The target is poly-beta-1,6-N-acetyl-D-glucosamine N-deacetylase, from Pseudomonadota.

Target sequence: MNTWIFSLCCALLMLACPPARAEMPAMEPNVVVLVYHRFASTVDSTMTVRMQTFEAHLQAIEAAGYRIVPLADILRWHQGEQDALPGKAVAITVDDGHRSVYETLWPALRGRHVPVTLFVYPSAISNAAYAMTWPQLRALARTGQFDVQAHTYWHPNFRVERMHRSTDDFVKFARDQLRRAKVRIETEIGVRVHLLAWPFGIHDPELERIAREEGYTAAFTLDAQPLRASQPAMALPRYLITDGCGARCMTNILNAAEGNHE

Starting nanobody, numbered sequentially along the chain: QVQLQESGGGSVQPGGSLTLSCAASGYFEYYYEFGWFRQAPGKENEGVAAINLFFGITTYADSVKGRFTISRDNAKDTVYLRMNSLKPEDTAIYYCASEYTGGEHSGEYQYWGQGTQVTVSS

Modelled complex:
Amino acid sequence: MNTWIFSLCCALLMLACPPARAEMPAMEPNVVVLVYHRFASTVDSTMTVRMQTFEAHLQAIEAAGYRIVPLADILRWHQGEQDALPGKAVAITVDDGHRSVYETLWPALRGRHVPVTLFVYPSAISNAAYAMTWPQLRALARTGQFDVQAHTYWHPNFRVERMHRSTDDFVKFARDQLRRAKVRIETEIGVRVHLLAWPFGIHDPELERIAREEGYTAAFTLDAQPLRASQPAMALPRYLITDGCGARCMTNILNAAEGNHE
Amino acid sequence: QVQLQESGGGSVQPGGSLTLSCAASGYFEYYYEFGWFRQAPGKENEGVAAINLFFGITTYADSVKGRFTISRDNAKDTVYLRMNSLKPEDTAIYYCASEYTGGEHSGEYQYWGQGTQVTVSS
Repeated sequence: MNTWIFSLCCALLMLACPPARAEMPAMEPNVVVLVYHRFASTVDSTMTVRMQTFEAHLQAIEAAGYRIVPLADILRWHQGEQDALPGKAVAITVDDGHRSVYETLWPALRGRHVPVTLFVYPSAISNAAYAMTWPQLRALARTGQFDVQAHTYWHPNFRVERMHRSTDDFVKFARDQLRRAKVRIETEIGVRVHLLAWPFGIHDPELERIAREEGYTAAFTLDAQPLRASQPAMALPRYLITDGCGARCMTNILNAAEGNHE
Repeated sequence: QVQLQESGGGSVQPGGSLTLSCAASGYFEYYYEFGWFRQAPGKENEGVAAINLFFGITTYADSVKGRFTISRDNAKDTVYLRMNSLKPEDTAIYYCASEYTGGEHSGEYQYWGQGTQVTVSS
């Protein structure tokens, strides 16, 4: 029996192994996803952030050595592409499709390298006075600075809607919400929609299964913690940002992402 | 049917206190946010305080921080504005407003009370 075959296989395996210490970082990158809703010069709701507060956040992110990256880069990294991110990455997301994204945020971001992902619910777009129009959303998408993704069709509270339906009727309802949002945004904007923000951060295994079946590849919550490779794709965390969170608050969020700072 | 009813307005001396109430009807689990707004004679309507019922977040205009407190009582379906250290410039009609999450047009203050007068004069 041939000891020679065994010895040759061992030698080939040893030669095929790349050095483990190539120029790659030794640690998982620090990843933070932020969610905003509305922008103004004054605070007129709990979800409104003043532009001066938002500018202080951008300065704190830069001062902490973070790069603001497209959410898509975070998703490629989460899916296994090891070189997709710098060691410190922040993504900016905005929920609801409020008109202040077009009227206030975009003018402040024009010509700056600040990519933004928008999660919108189509029922309000070109329909409610507080929301953007489809032409405005298309204008944002054409800049390459804004990515438009789904926030269900009309932003239900799934906990409340479940209380008023049989199990089968709720599944049909949830599927309709997810499918109609994807179809409408793809039709109006001409982009692939595969990212979801859960209304109110409400999700469960059934909702996650339905979202996967409807072609969503990742979904985002409001669980305030850093984003890690180990977290499930249908429940990725985000920090809800309000005007009460200034530069010090932002710095604390970023420091917590860096691990052993307890 | 969503209805908001303010109460607790009146006249006080400078430095005095008042508590406004906003009683909400309808299906209370559908309320997302309450705001207090005020309009003084010859001035624009301005936001004073807001409370998010889902996230428990409060916010205040700079002019009232440290003097006014917004709160809720879940058992009474009521939102309060406790106003301390009142000044003549706080004189206004105060309105309660709410965002109700039922239906396809949620995302703004849809419902408004009739207003209650607060007068602060020496």

All structures and binding effects here are model predictions, and experiments might show something different.

The first design, I51M/F54G, is predicted to be strongly deleterious relative to the starting nanobody, which remains the baseline. In CDR2, binder Phe54 rests against target Phe200 and Ile202, while binder Ile51 only grazes target Thr46. The model cannot place the mutant reliably, so there are no new contacts to compare. Stripping a side chain from a hydrophobic patch is a plausible cause, but the effect of Gly54 cannot be separated from that of Met51.

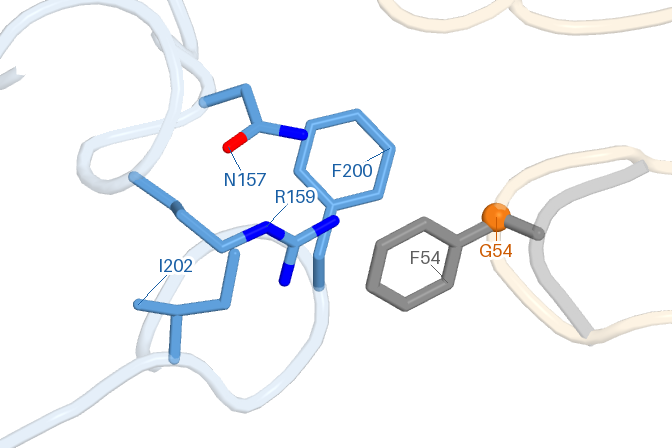
F54G is shown with the old side chain in gray, the new residue in orange, and target Asn157, Arg159, Phe200 and Ile202 in blue. Each close-up shows one of several predicted models, with close polar atoms joined by dashes; a bond that most other predictions lack is treated as absent in the text.

E108G gives a predicted gain and becomes the baseline. Binder Glu108, in CDR3, lies against target Tyr130, whereas glycine makes only glancing contact with that ring and with target Arg38. The contacts do not explain the improvement. Glycine may let the loop settle more comfortably, or spare the cost of partly desolvating a carboxylate.

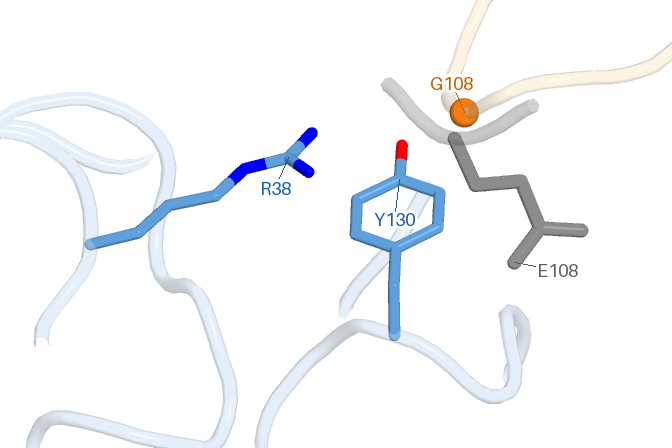
E108G is shown beside target Arg38 and Tyr130.

With E33K/N52R, the design is far less likely to bind, by the model, and both mutations are dropped. In the baseline, binder Glu33 in CDR1 and Asn52 in CDR2 converge on target Thr46. Both touch it and hydrogen-bond to it, and Glu33 also bonds to its backbone. The mutant has no dependable predicted placement. Long, positive side chains probably cannot reproduce this polar arrangement, and lysine in particular cannot accept hydrogen bonds as a carboxylate does, although either mutation could be responsible.

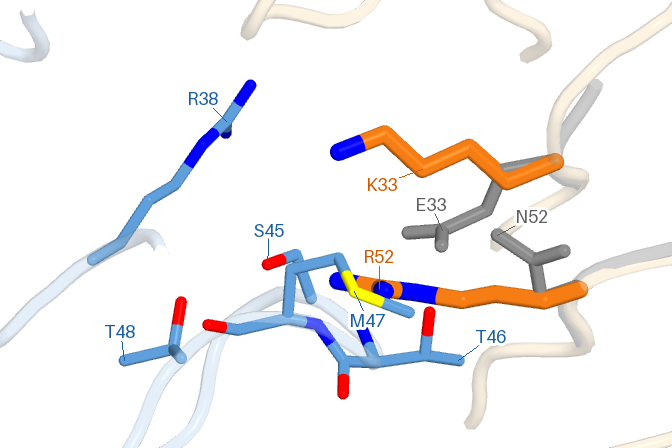
E33K/N52R is overlaid on the earlier design's pose, with target Arg38, Ser45, Thr46, Met47 and Thr48.

N52F, made alone, brings a large predicted loss and is discarded. Binder Phe52 still touches target Thr46 and also reaches Met47 and Phe200, but it cannot make the asparagine's hydrogen bond. Nearby, binder Phe55 loses contact with target Met47, while binder Tyr32 gains a hydrogen bond to the backbone of target His155. The new contacts do not compensate, which suggests that this spot needs a compact polar residue and that a ring crowds its neighbors.

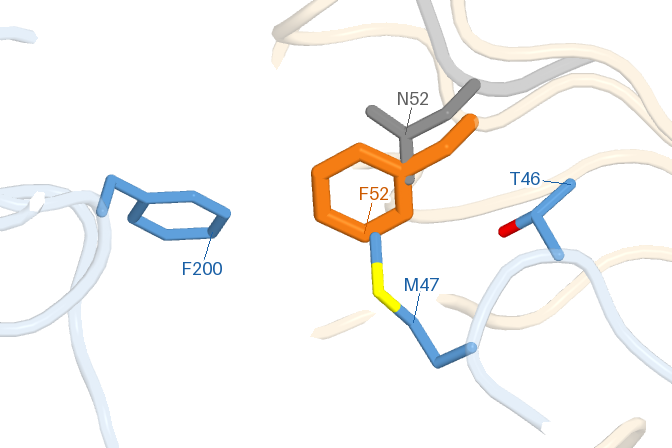
N52F is shown among target Thr46, Met47 and Phe200.

Predicted affinity is lower for E104I, so the baseline stands. Binder Glu104, in CDR3, lies along target Trp154. Isoleucine gives up that contact and merely brushes target Ser123. A hydrophobic residue might seem a natural partner for tryptophan, but glutamate has flexible methylene groups that can rest on a ring while its charged tip points elsewhere. The branched isoleucine may lack the reach or the polarity this position needs.

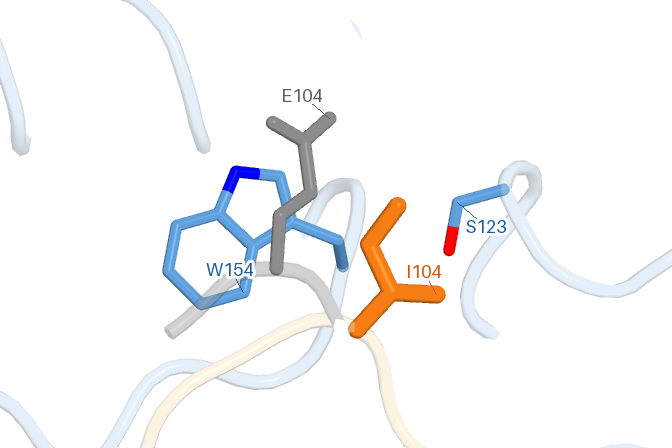
E104I is shown with target Ser123 and Trp154.

Y30W is predicted to be neutral and is not carried forward. Binder Tyr30, in CDR1, meets a target helix, touching Val160 and hydrogen-bonding to His164. Tryptophan keeps the valine contact and leans on the histidine without bonding to it. The broader ring may roughly repay the lost hydrogen bond, or that bond may be worth little.

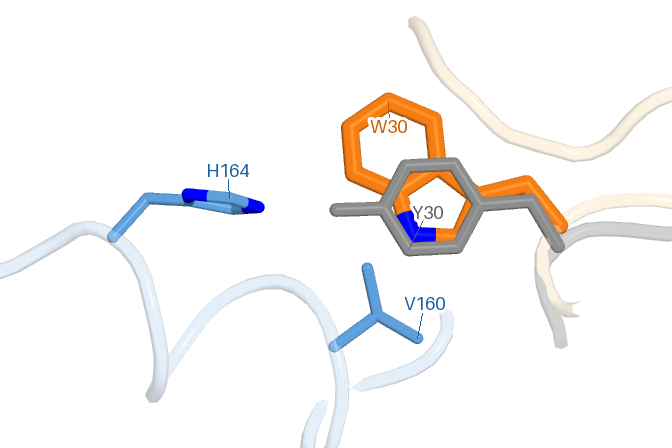
Y30W is shown next to target Val160 and His164.

F54V/T101G outperforms the baseline in silico and replaces it. Binder Val54 keeps contact with target Phe200 but no longer reaches Ile202. In CDR3, binder Thr101 also rests on target Phe200, whereas Gly101 has no persistent partner. Other contacts shift too: binder Tyr32 now meets target Asn157, binder Ser106 hydrogen-bonds to the backbone of target Trp154, and binder Tyr30 loses its bond to target His164. Less bulk around Phe200 may let the loops seat better, though neither mutation can be credited alone. Unlike the glycine tried earlier at position 54, valine still offers a hydrophobic side chain.

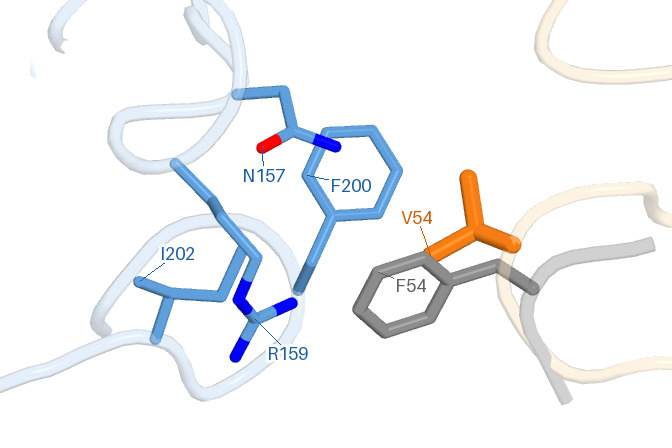
F54V is shown with target Asn157, Arg159, Phe200 and Ile202.

E33S is predicted to be strongly deleterious, and the glutamate stays. Binder Glu33 lies against target Ser45 and Thr46 and hydrogen-bonds to both the backbone and the side chain of the threonine. Serine holds no lasting contact with the target, and binder Glu29 also loses its contact with target Val160. Serine is polar but apparently too short to span the gap. This single mutation marks Glu33 as an anchor of the modelled interface.

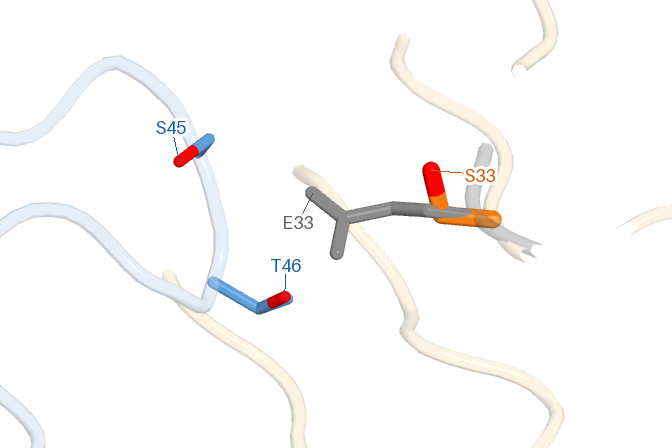
E33S is shown beside target Ser45 and Thr46.

For Y32V/G101N, predicted affinity is higher, and the pair joins the baseline. Binder Val32, in CDR1, retains the tyrosine's contact with target Phe200 while giving up Asn157. Binder Asn101 hydrogen-bonds to the backbone of target His155, engaging a position that was idle as glycine. The gain comes despite the loss of the salt bridge from binder Glu99 to target Arg38 and of the bond from binder Ser106 to target Trp154. A compact hydrophobe suits the phenyl ring and an amide suits exposed backbone, so either mutation, or both, may be helping.

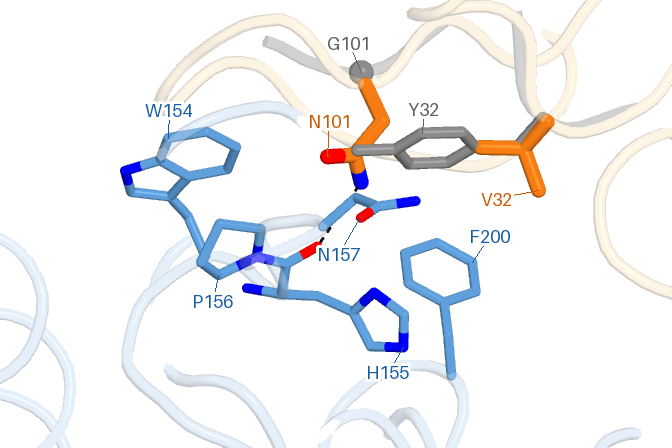
Y32V/G101N is shown with target Trp154, His155, Pro156, Asn157 and Phe200.

E33D/I57V underperforms in silico and is set aside. Binder Asp33 keeps a hydrogen bond to the side chain of target Thr46 but loses the backbone bond and the close packing. In CDR2, binder Val57 preserves the isoleucine's contacts with target Thr46 and Thr242 and adds Met47. Also lost are a hydrogen bond from binder Glu29 to target His164 and a salt bridge from binder framework residue Asp62 to target Arg50. The shorter acid is the likelier cause, given the serine result, but this pair does not isolate it.

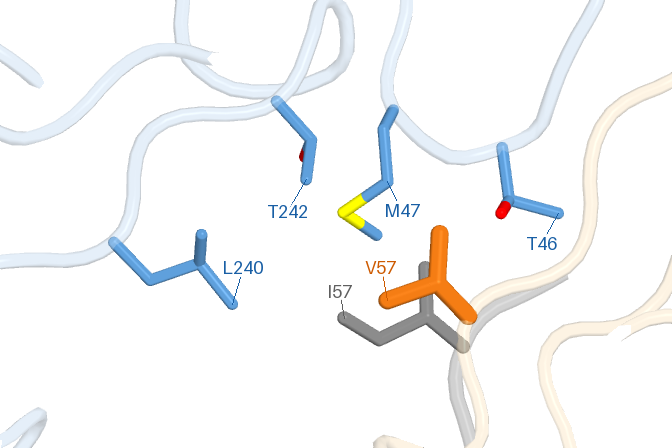
I57V is shown among target Thr46, Met47, Leu240 and Thr242.

Y30Q leaves predicted affinity about the same, and the baseline keeps its tyrosine. Binder Gln30 still touches target Val160 and adds a hydrogen bond to Glu161. Elsewhere, binder Asn101 gains a bond to target His155 and binder Gln110 meets target Tyr130, while the links from binder Glu29 to target His164 and from binder Asp62 to target Arg50 disappear. With tyrosine, tryptophan and glutamine faring alike, position 30 appears tolerant of quite different side chains that reach the helix.

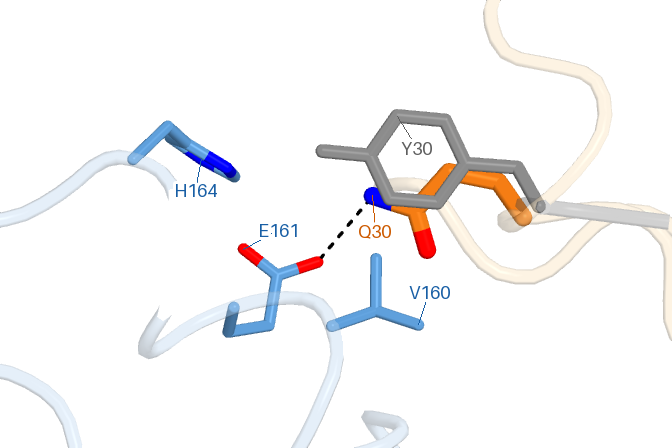
Y30Q is shown with target Val160, Glu161 and His164.

V54L/S106D is predicted to be neutral, and neither mutation is kept. Binder Leu54 sits against target Phe200 as valine does, and binder Asp106, like serine, only skims target Tyr130. Binder Tyr27, Tyr30 and Glu99 gain interactions with target His164, Glu161 and Arg38, respectively, while binder Glu29, Thr59 and Glu104 lose theirs with target His164, Ser45 and Tyr153. Unless the two mutations cancel, either aliphatic side chain seems adequate at position 54.

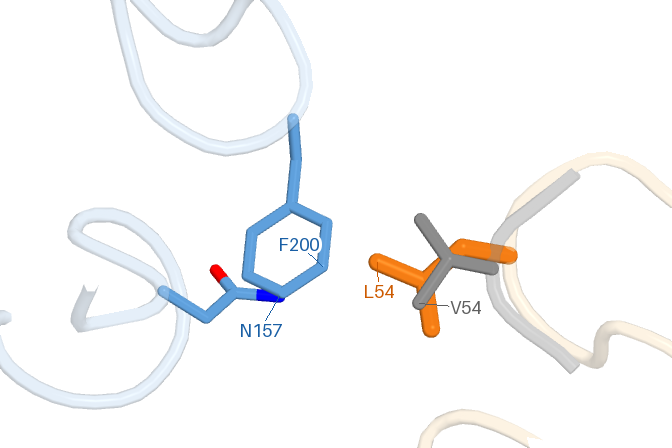
V54L is shown near target Asn157 and Phe200.

G102N produces no clear predicted gain or loss, so the baseline is unchanged. Whether glycine or asparagine, this CDR3 residue hardly reaches target Trp154. The hydrogen bond from binder Glu29 to target His164 drops out at no evident cost. In contrast to its neighbor at position 101, the added amide finds no bonding partner, which probably explains why it contributes so little.

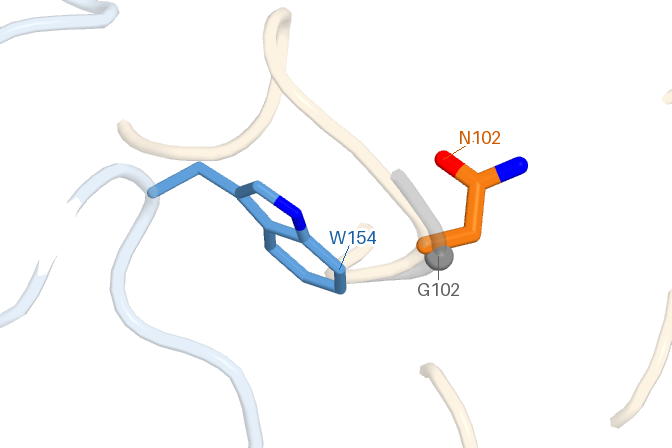
G102N is shown beside target Trp154.

The design carrying N101D/E104G is less likely to bind, by the model, and is not retained. Binder Asp101 loses the hydrogen bond to the backbone of target His155 and stays only loosely near that loop and Phe200. Aspartate lacks the amide's donor group, which may be what the backbone needs. Binder Glu104, in this baseline, rests on target Tyr153 and Trp154 and forms a salt bridge with Arg180, whereas glycine keeps only a faint contact with Trp154. Binder Glu29 also loses target Val160 and His164, and binder Thr59 loses target Ser45. Both mutations plausibly hurt, though only position 104 has separate evidence, from E104I.

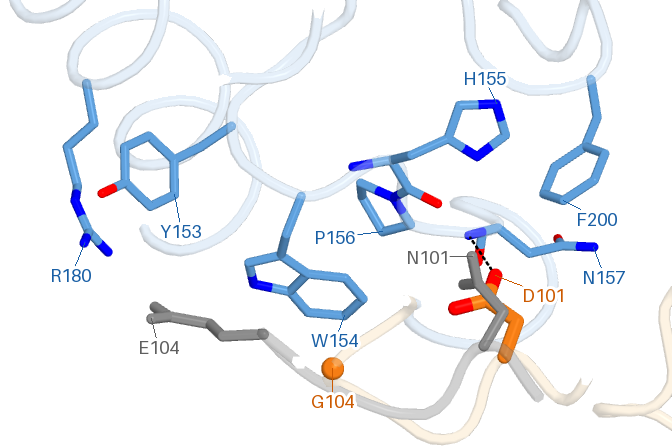
N101D/E104G is shown with target Tyr153, Trp154, His155, Pro156, Asn157, Arg180 and Phe200.

S106E performs on a par with the baseline in silico and is not adopted. Binder Ser106 is at the fringe of target Tyr130, and glutamate finds no stable contact at all. The bond from binder Glu29 to target His164 is again lost. Together with the aspartate variant, this suggests that position 106 is peripheral enough to carry a negative charge without consequence.

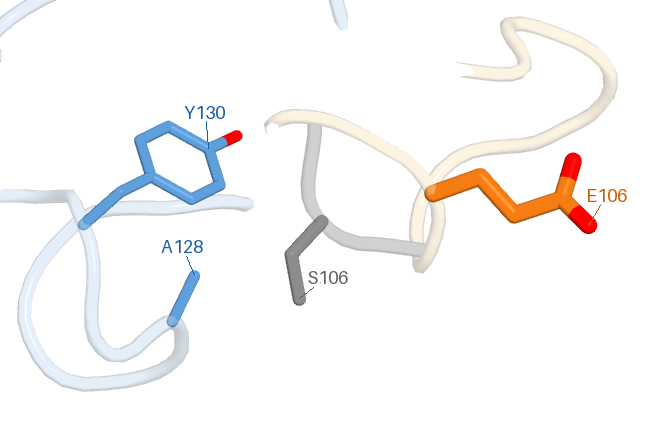
S106E is shown near target Ala128 and Tyr130.

The best design overall is the baseline established by Y32V/G101N. It differs from the starting nanobody by Y32V/F54V/T101N/E108G, has a confidently modelled interface, and is predicted to be far more likely to bind than the start.

Final sequence: QVQLQESGGGSVQPGGSLTLSCAASGYFEYYVEFGWFRQAPGKENEGVAAINLVFGITTYADSVKGRFTISRDNAKDTVYLRMNSLKPEDTAIYYCASEYNGGEHSGGYQYWGQGTQVTVSS

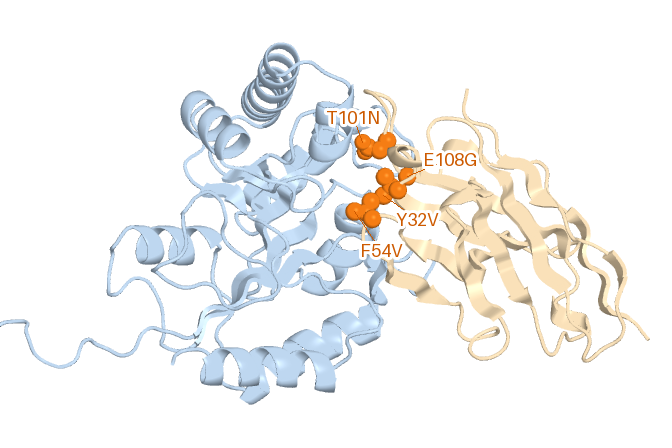
The whole final complex is shown with the target in pale blue, the binder in pale orange, and the side chains that differ from the start as orange spheres.

Against this target, the predictions most clearly favor a precise polar fit around target Thr46. That means a full-length glutamate at binder position 33 and a compact asparagine at 52, with binder Ile57 and Thr59 lying alongside. Every design that shortens Glu33, reverses its charge or puts a bulky residue at 52 is a predicted loss.

Around target Phe200, the predictions favor hydrophobic side chains of modest size: valine at binder position 32 and valine or leucine at 54, although this evidence comes from paired mutations. Binder Phe55, never varied, extends the patch to target Leu222 and Leu240. Trimming position 54 all the way to glycine looks risky.

In CDR3, the favored residues are a neutral amide at 101, facing the backbone of target His155, a glutamate at 104, reaching target Tyr153, Trp154 and Arg180, and a glycine at 108. Replacing binder Glu104 is best avoided, and an acid at 101 is suspect. Binder positions 30, 102 and 106 accept the substitutions tried, but offer no predicted gain from them.